Researcher: The target is a virion structural protein.

Target sequence: MAAITNLLIEQGANFSSTITLFNDDDTVFNLTDYTAAGQIRKSYSSSSASATFSIAFSADRSAGQITLSLTPTQTAALEEGRYVYDIEVTSSDSVVTRVIQGTVTVSPNVTR

Starting minibinder sequence: QLRRRHRRGRLRIIIDITQTDPNGNSATLVLFFDAGGDVEEDKTKYEYTNPADPNIEVDVYYDPDTMDPYIVFRRRRQ

Predicted complex (target, then binder):
């Protein structure tokens, strides 16, 4: 269903990611009237998120693009370790599509 | 069922992953996924957008189990 890729996030770095979605027939996946959400958790059963992605749509929703981000404050606050994450988009009809999922590895600051 | 897997991905995606450290050093990894959810390794791109700090190296590593590429910033030894 969803793409699976694992992320490495450096503590204290600004993280951003732009995802462009396409249908199987290579047409752009139209995100008009969609919402999006994404979280990082210690495990699938954790009762709270360790971080929540900020998610923005491109100005043209028909371009099929979202941008997810974490601030340096958010990445610095994540303890070193391994986490799970996913990103979902939801249609106006409440149909949820998981776009991408995997693990997050948070590594300690490279600088100082 | 656990013995059967879903046969089809529904979406093809392109994902750009960028990290920027406090000194403005930045790197971007671009991944292309086919509709089955597999990365298209021959299309993977790796770009530096602000590599002005000579004390920081940027590397791409591949996870030996998943073959996922990812960016690592490392302090260069003086």
């Amino acid at each position: 269903m969803a793409a699976i890729t694992n992320l490495l996030i450096e503590q204290g770095a600004n993280f951003s990611s732009t995802i462009t979605l396409f249908n199987d027939d290579d047409t752009v996946f139209n995100l008009t009237d969609y919402t999006a959400a994404g979280q990082i958790r210690k495990s699938y059963s954790s009762s709270s998120a360790s971080a929540t992605f900020s998610i923005a749509f491109s100005a043209d929703r028909s371009a099929g693009q979202i941008t997810l981000s974490l601030t340096p404050t958010q990445t610095a606050a994540l303890e070193e370790g391994r986490y799970v994450y996913d990103i979902e988009v939801t249609s106006s009809d409440s149909v949820v599509t998981r776009v991408i999922q995997g693990t997050v590895t948070v590594s300690p600051n490279v600088t100082r | 069922q656990l013995r059967r897997r879903h046969r089809r991905g529904r979406l093809r995606i392109i994902i750009d992953i960028t990290q920027t450290d406090p000194n403005g050093n930045s790197a971007t990894l671009v991944l292309f996924f086919d509709a089955g959810g597999d990365v298209e390794e021959d299309k993977t791109k790796y770009e530096y957008t602000n590599p002005a700090d000579p004390n920081i190296e940027v590397d791409v590593y591949y996870d030996p189990d998943t073959m996922d590429p990812y960016i690592v910033f490392r302090r260069r030894r003086q």

Modeller: Every structure and binding outcome here is predicted from a modelled interface, not measured.

Researcher: The first round changes binder phenylalanine 33 to aspartate. Its ring rests against target Ala3 and Thr5. What happens?

Modeller: The modelled interface deteriorates sharply, leaving no reliable binding pose. A short, charged side chain probably cannot replace the ring's nonpolar packing.

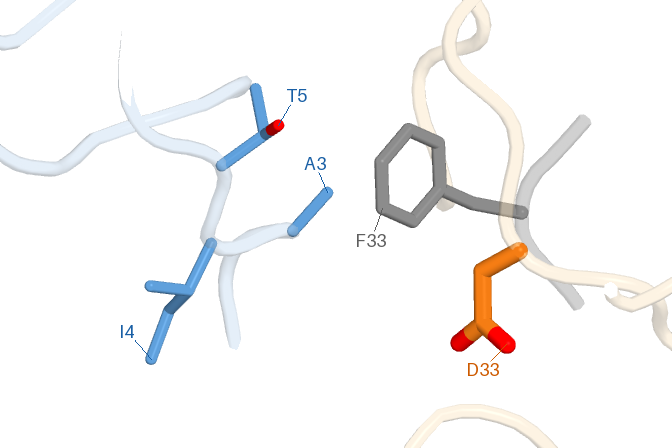
Phenylalanine 33 to aspartate, overlaid on the earlier pose, with the old side chain gray, the new one orange, and target Ala3, Ile4 and Thr5 blue. The close-ups each come from a single predicted structure, whose polar contacts are dashed; the description keeps to bonds found in a majority of the models.

Researcher: What about binder arginine 12 to methionine? Arg12 pairs its backbone with target Phe22 and forms a salt bridge with target Asp26.

Modeller: That is predicted to be deleterious. The binder's placement becomes uncertain, plausibly because neutral methionine cannot supply the charge pairing.

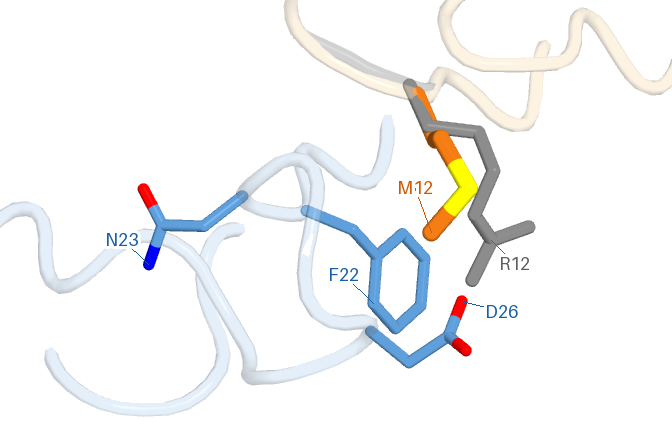
Arginine 12 to methionine, beside target Phe22, Asn23 and Asp26.

Researcher: Next come binder isoleucine 15 to methionine and leucine 31 to aspartate. Ile15 sits against target Ile19, while Leu31 grazes target Thr5.

Modeller: Together they are predicted to be strongly deleterious, and no dependable pose emerges. Aspartate may disturb nonpolar packing around the binder's second strand, but the two effects cannot be separated.

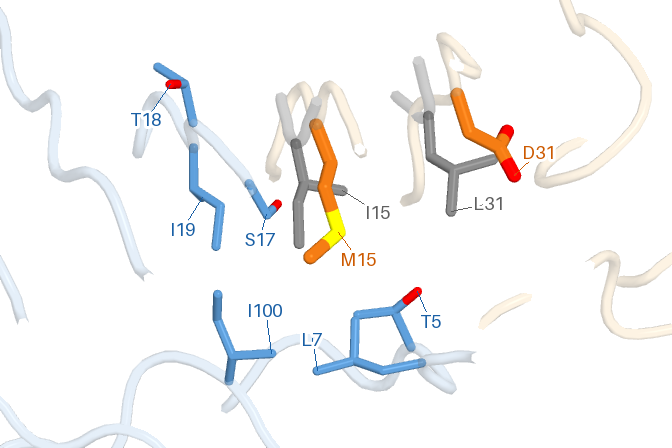
Isoleucine 15 to methionine and leucine 31 to aspartate, with target residues including Thr5, Ile19 and Ile100.

Researcher: And binder arginine 75 to valine? This fifth-strand residue only brushes target Arg112.

Modeller: The replacement is predicted to be neutral and is not kept. Val75 makes no lasting target contact, suggesting a peripheral position.

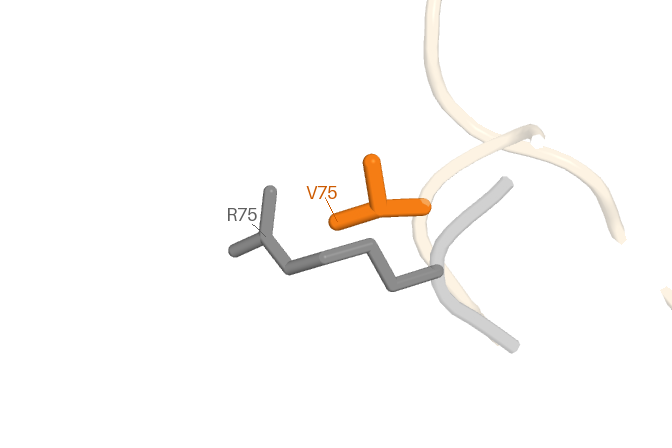
Arginine 75 to valine, with the old binder overlaid on the new pose and no target residue close enough to draw.

Researcher: How about binder leucine 11 to glutamine with proline 22 to valine? Leu11 leans on target Phe29, and Pro22, in a loop, skims target Gly12.

Modeller: The modelled interface deteriorates greatly, with no trustworthy pose. Polar glutamine may suit the aromatic ring poorly, or losing proline may loosen the loop.

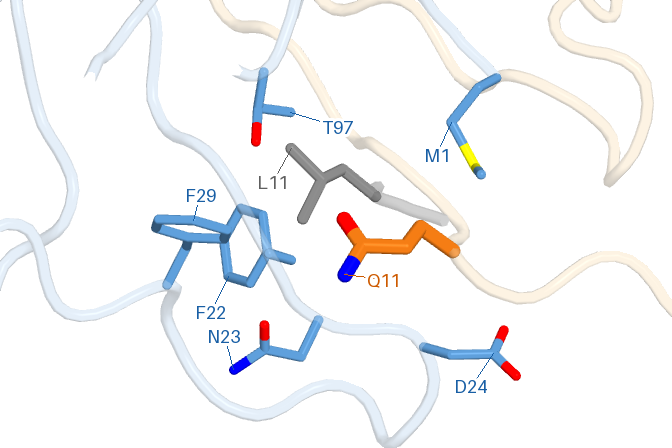
Leucine 11 to glutamine, near target residues including Phe22 and Phe29.

Researcher: This round combines binder threonine 20 to leucine and proline 22 to isoleucine. Thr20 shares a backbone hydrogen bond with target Asn14, near Pro22's light contact with target Gly12.

Modeller: The pair is predicted to be highly deleterious, again without a settled pose. Both variants lacking Pro22 fare badly, hinting that its rigidity matters, though neither isolates it.

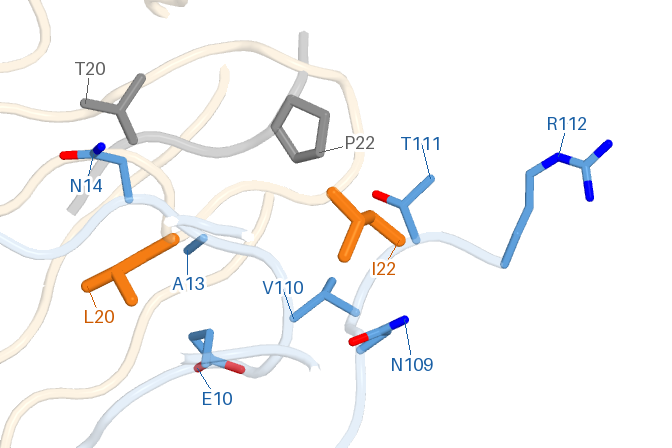
Threonine 20 to leucine and proline 22 to isoleucine, overlaid on the earlier pose near target residues including Glu10, Asn14 and Asn109.

Researcher: What of binder arginine 12 to glycine, back at the contacts with target Phe22 and Asp26?

Modeller: It is predicted to be deleterious. The backbone bond to target Phe22 survives, and binder Met67 gains one to target Asn6, but the salt bridge disappears. Methionine and glycine both lack the positive charge, which is therefore likely to matter.

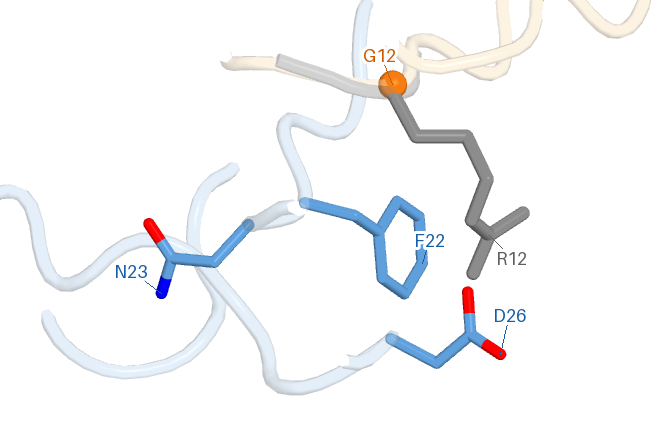
Arginine 12 to glycine, beside target Phe22, Asn23 and Asp26.

Researcher: Then binder phenylalanine 73 to histidine, where the backbone hydrogen-bonds to target Glu10?

Modeller: The modelled interface fares about the same, so the starting design remains the parent sequence. His73 has no persistent target contact. Gains elsewhere may compensate: binder Arg12 lies against target Asp26, and binder Met67's backbone bonds to target Asn6.

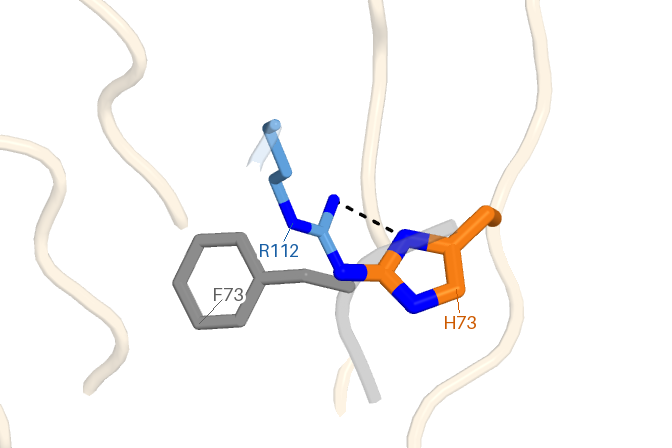
Phenylalanine 73 to histidine, with the old binder overlaid on the new pose near target Arg112.

Researcher: Next door is binder valine 72 to arginine. Val72 only just reaches target Leu8 and Glu10.

Modeller: The modelled interface improves, and this becomes the parent sequence. Arg72 touches the same residues just as lightly, so the contacts do not explain the gain. Longer-range attraction to target Glu10 is one possibility.

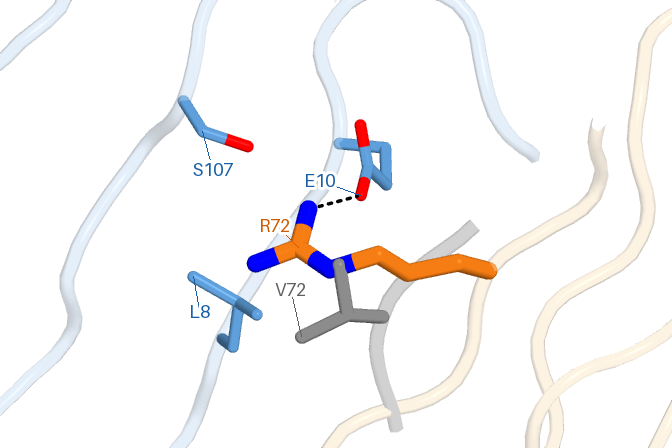
Valine 72 to arginine, with target Leu8, Glu10 and Ser107.

Researcher: From those light contacts, what does binder arginine 72 to glycine do?

Modeller: It is predicted to be severely deleterious, so Arg72 stays. Gly72 still grazes both residues, and binder Ile15 gains packing with target Ile100. However, binder Tyr62, Thr66 and Met67 lose contacts with target Thr5, Asn6 and Ile4, respectively. Glycine supports strands less well than valine or arginine and may loosen this region.

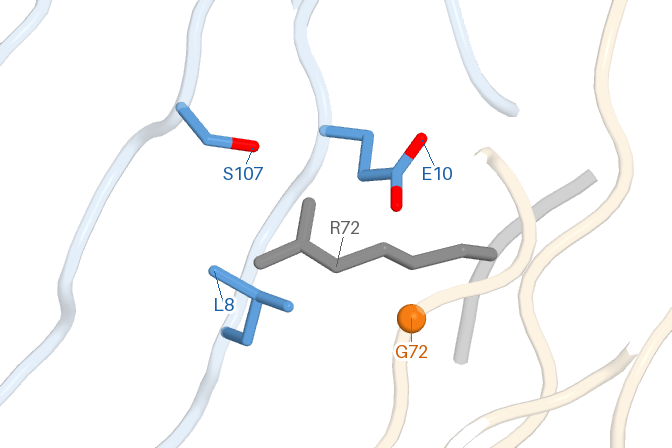
Arginine 72 to glycine, with target Leu8, Glu10 and Ser107.

Researcher: How does binder arginine 10 to glutamate fare? This loop residue pairs its backbone with target Asp24.

Modeller: The modelled interface deteriorates drastically, and the pose becomes unreliable. The new negative charge probably repels that aspartate.

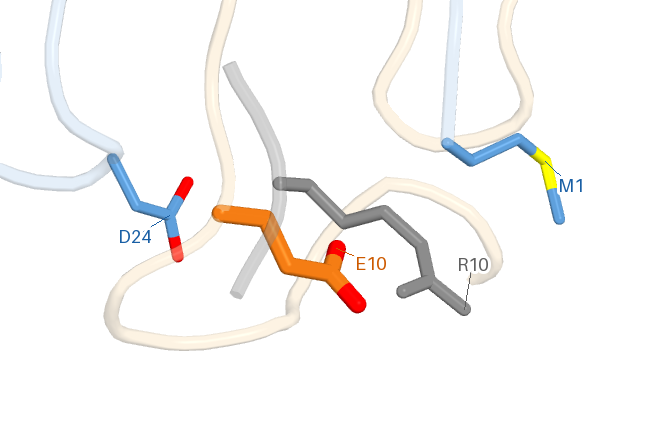
Arginine 10 to glutamate, near target Met1 and Asp24.

Researcher: And binder aspartate 16 to glutamate? Its backbone, in the first strand, bonds to target Ser17 and Thr18.

Modeller: This is predicted to be neutral and is not carried forward. Both bonds persist, presumably because they depend little on side-chain length. Binder Ile15 gains contact with target Ile100, while binder Ile13, Ile17 and Gln19 lose contacts with target Leu21, Phe15 and Glu10, respectively.

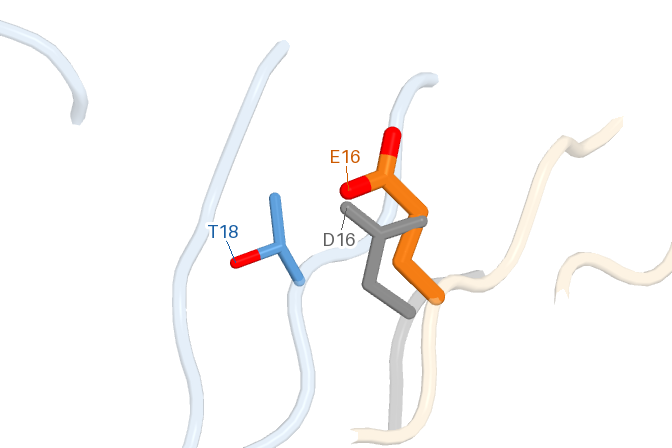
Aspartate 16 to glutamate, beside target Thr18.

Researcher: Now binder isoleucine 15 to glutamine comes with proline 69 to alanine. Ile15 contacts target Ile19, and Pro69, in the fifth strand, rests on target Asn6 and Leu7.

Modeller: The combination is predicted to be beneficial, and both replacements enter the parent sequence. Gln15 hydrogen-bonds to target Thr5 and Ser17 and nestles against Thr5 and Ile100. Ala69 pairs its backbone with target Asn6. Binder Ile13 also reaches target Ile100, though binder Phe33, Tyr62 and Met67 lose contacts with target Thr5. Glutamine's amide suits hydroxyl partners, and alanine supplies the backbone NH that proline lacks, so either could contribute.

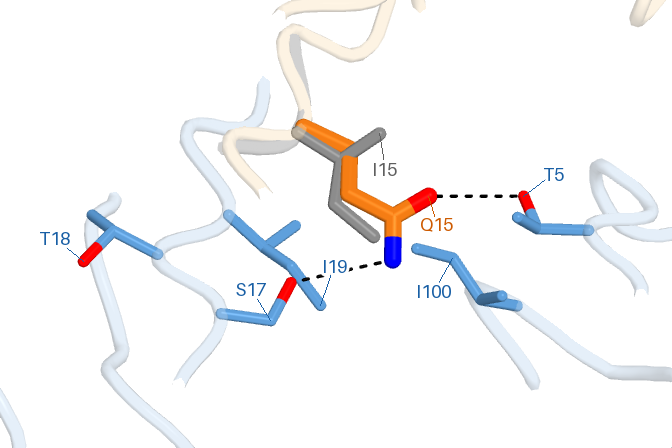
Isoleucine 15 to glutamine, among target Thr5, Ser17, Thr18, Ile19 and Ile100.

Researcher: What about binder glutamine 15 to valine, given those bonds to target Thr5 and Ser17?

Modeller: It is predicted to be neutral, and Gln15 stays. Val15 fits against target Ile19 and Ile100. Binder Ile13 shifts from target Ile100 to Ala3 and Ile19, and binder Asp16 gains packing with target Thr18. Nonpolar contact apparently can substitute for glutamine's hydrogen bonds. This hints that Ala69 matters in the previous round, without isolating it.

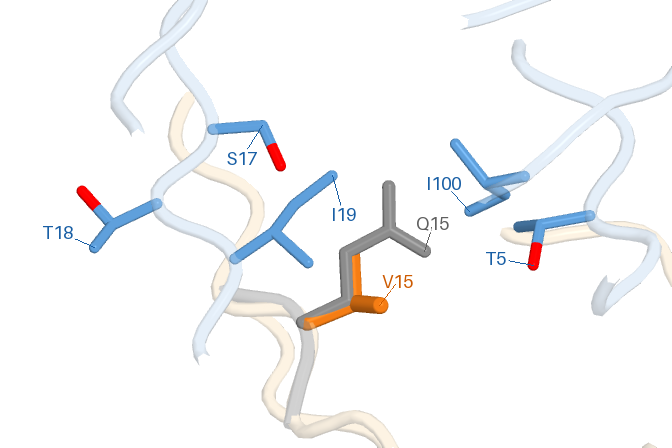
Glutamine 15 to valine, among target Thr5, Ser17, Thr18, Ile19 and Ile100.

Researcher: Then binder arginine 7 to lysine, a loop position without a consistent target contact?

Modeller: The modelled interface holds level, and the parent sequence keeps Arg7. Lys7 finds no regular partner either, although binder Arg12 gains packing against target Asp26. Keeping the charge at an unengaged position probably disturbs little.

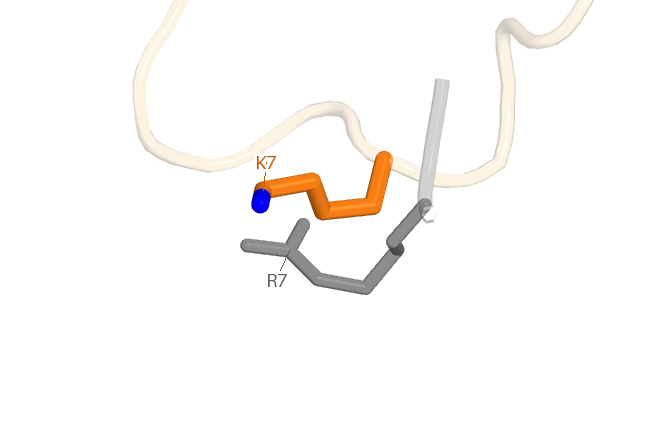
Arginine 7 to lysine, with the old binder overlaid on the new pose and no target residue near enough to show.

Researcher: And binder aspartate 68 to threonine? In the parent sequence, this fifth-strand residue makes only glancing contact with target Asn6.

Modeller: The modelled interface improves, and the replacement is kept. Thr68 now sits against target Asn6. Its branched, uncharged side chain favors strand geometry and may steady the neighboring backbone pairing.

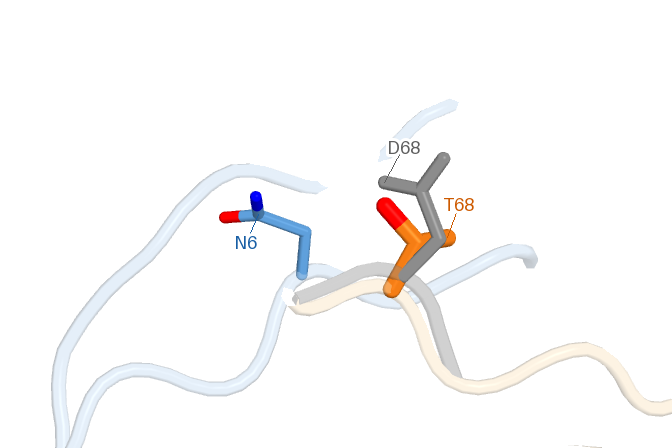
Aspartate 68 to threonine, beside target Asn6.

Researcher: Which design comes out best overall?

Modeller: The binder combining isoleucine 15 to glutamine, aspartate 68 to threonine, proline 69 to alanine and valine 72 to arginine. Its interface is confidently modelled and improves greatly on the start.

Its sequence is: QLRRRHRRGRLRIIQDITQTDPNGNSATLVLFFDAGGDVEEDKTKYEYTNPADPNIEVDVYYDPDTMTAYIRFRRRRQ

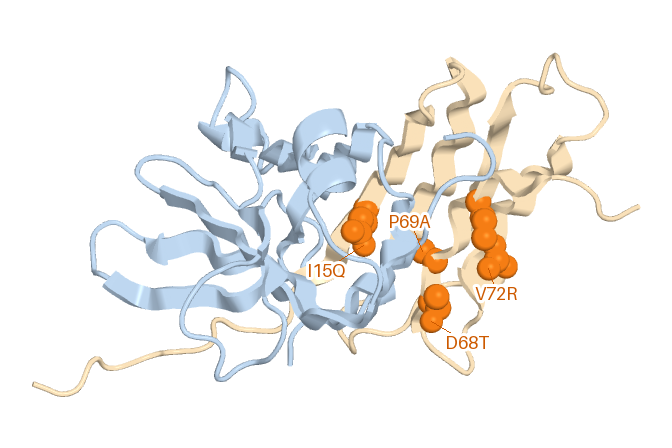
The whole final complex, with the target pale blue, the binder pale orange and the side chains that differ from the start as orange spheres.

Researcher: What does this target want from a binder?

Modeller: The predictions favor backbone pairing along two binder strands. In the first, positions 12, 14, 16, 18 and 20 pair with target Phe22, Thr20, Thr18, Ser16 and Asn14. In the fifth, Met67 and Ala69 pair with target Asn6, with threonine preferred over aspartate between them.

Nonpolar side chains flank this pairing. Binder Leu11 meets target Leu21 and Phe29, while binder Ile13, Ile14, Ile17, Phe33 and Tyr70 meet target Ile100, Phe22, Phe15, Ala3 and Leu8, respectively. Arginine is favored at binder positions 10, 12 and 72, near target Asp24, Asp26 and Glu10. Binder position 15 accepts glutamine or valine, and positions 7, 16, 73 and 75 tolerate the replacements tried.

Within the binder, the predictions argue against negative charge at 10 or 33, losing the positive charge at 12, and glycine at 72. More tentatively, because those replacements come in pairs, they favor keeping Leu11, Thr20, Pro22 and Leu31.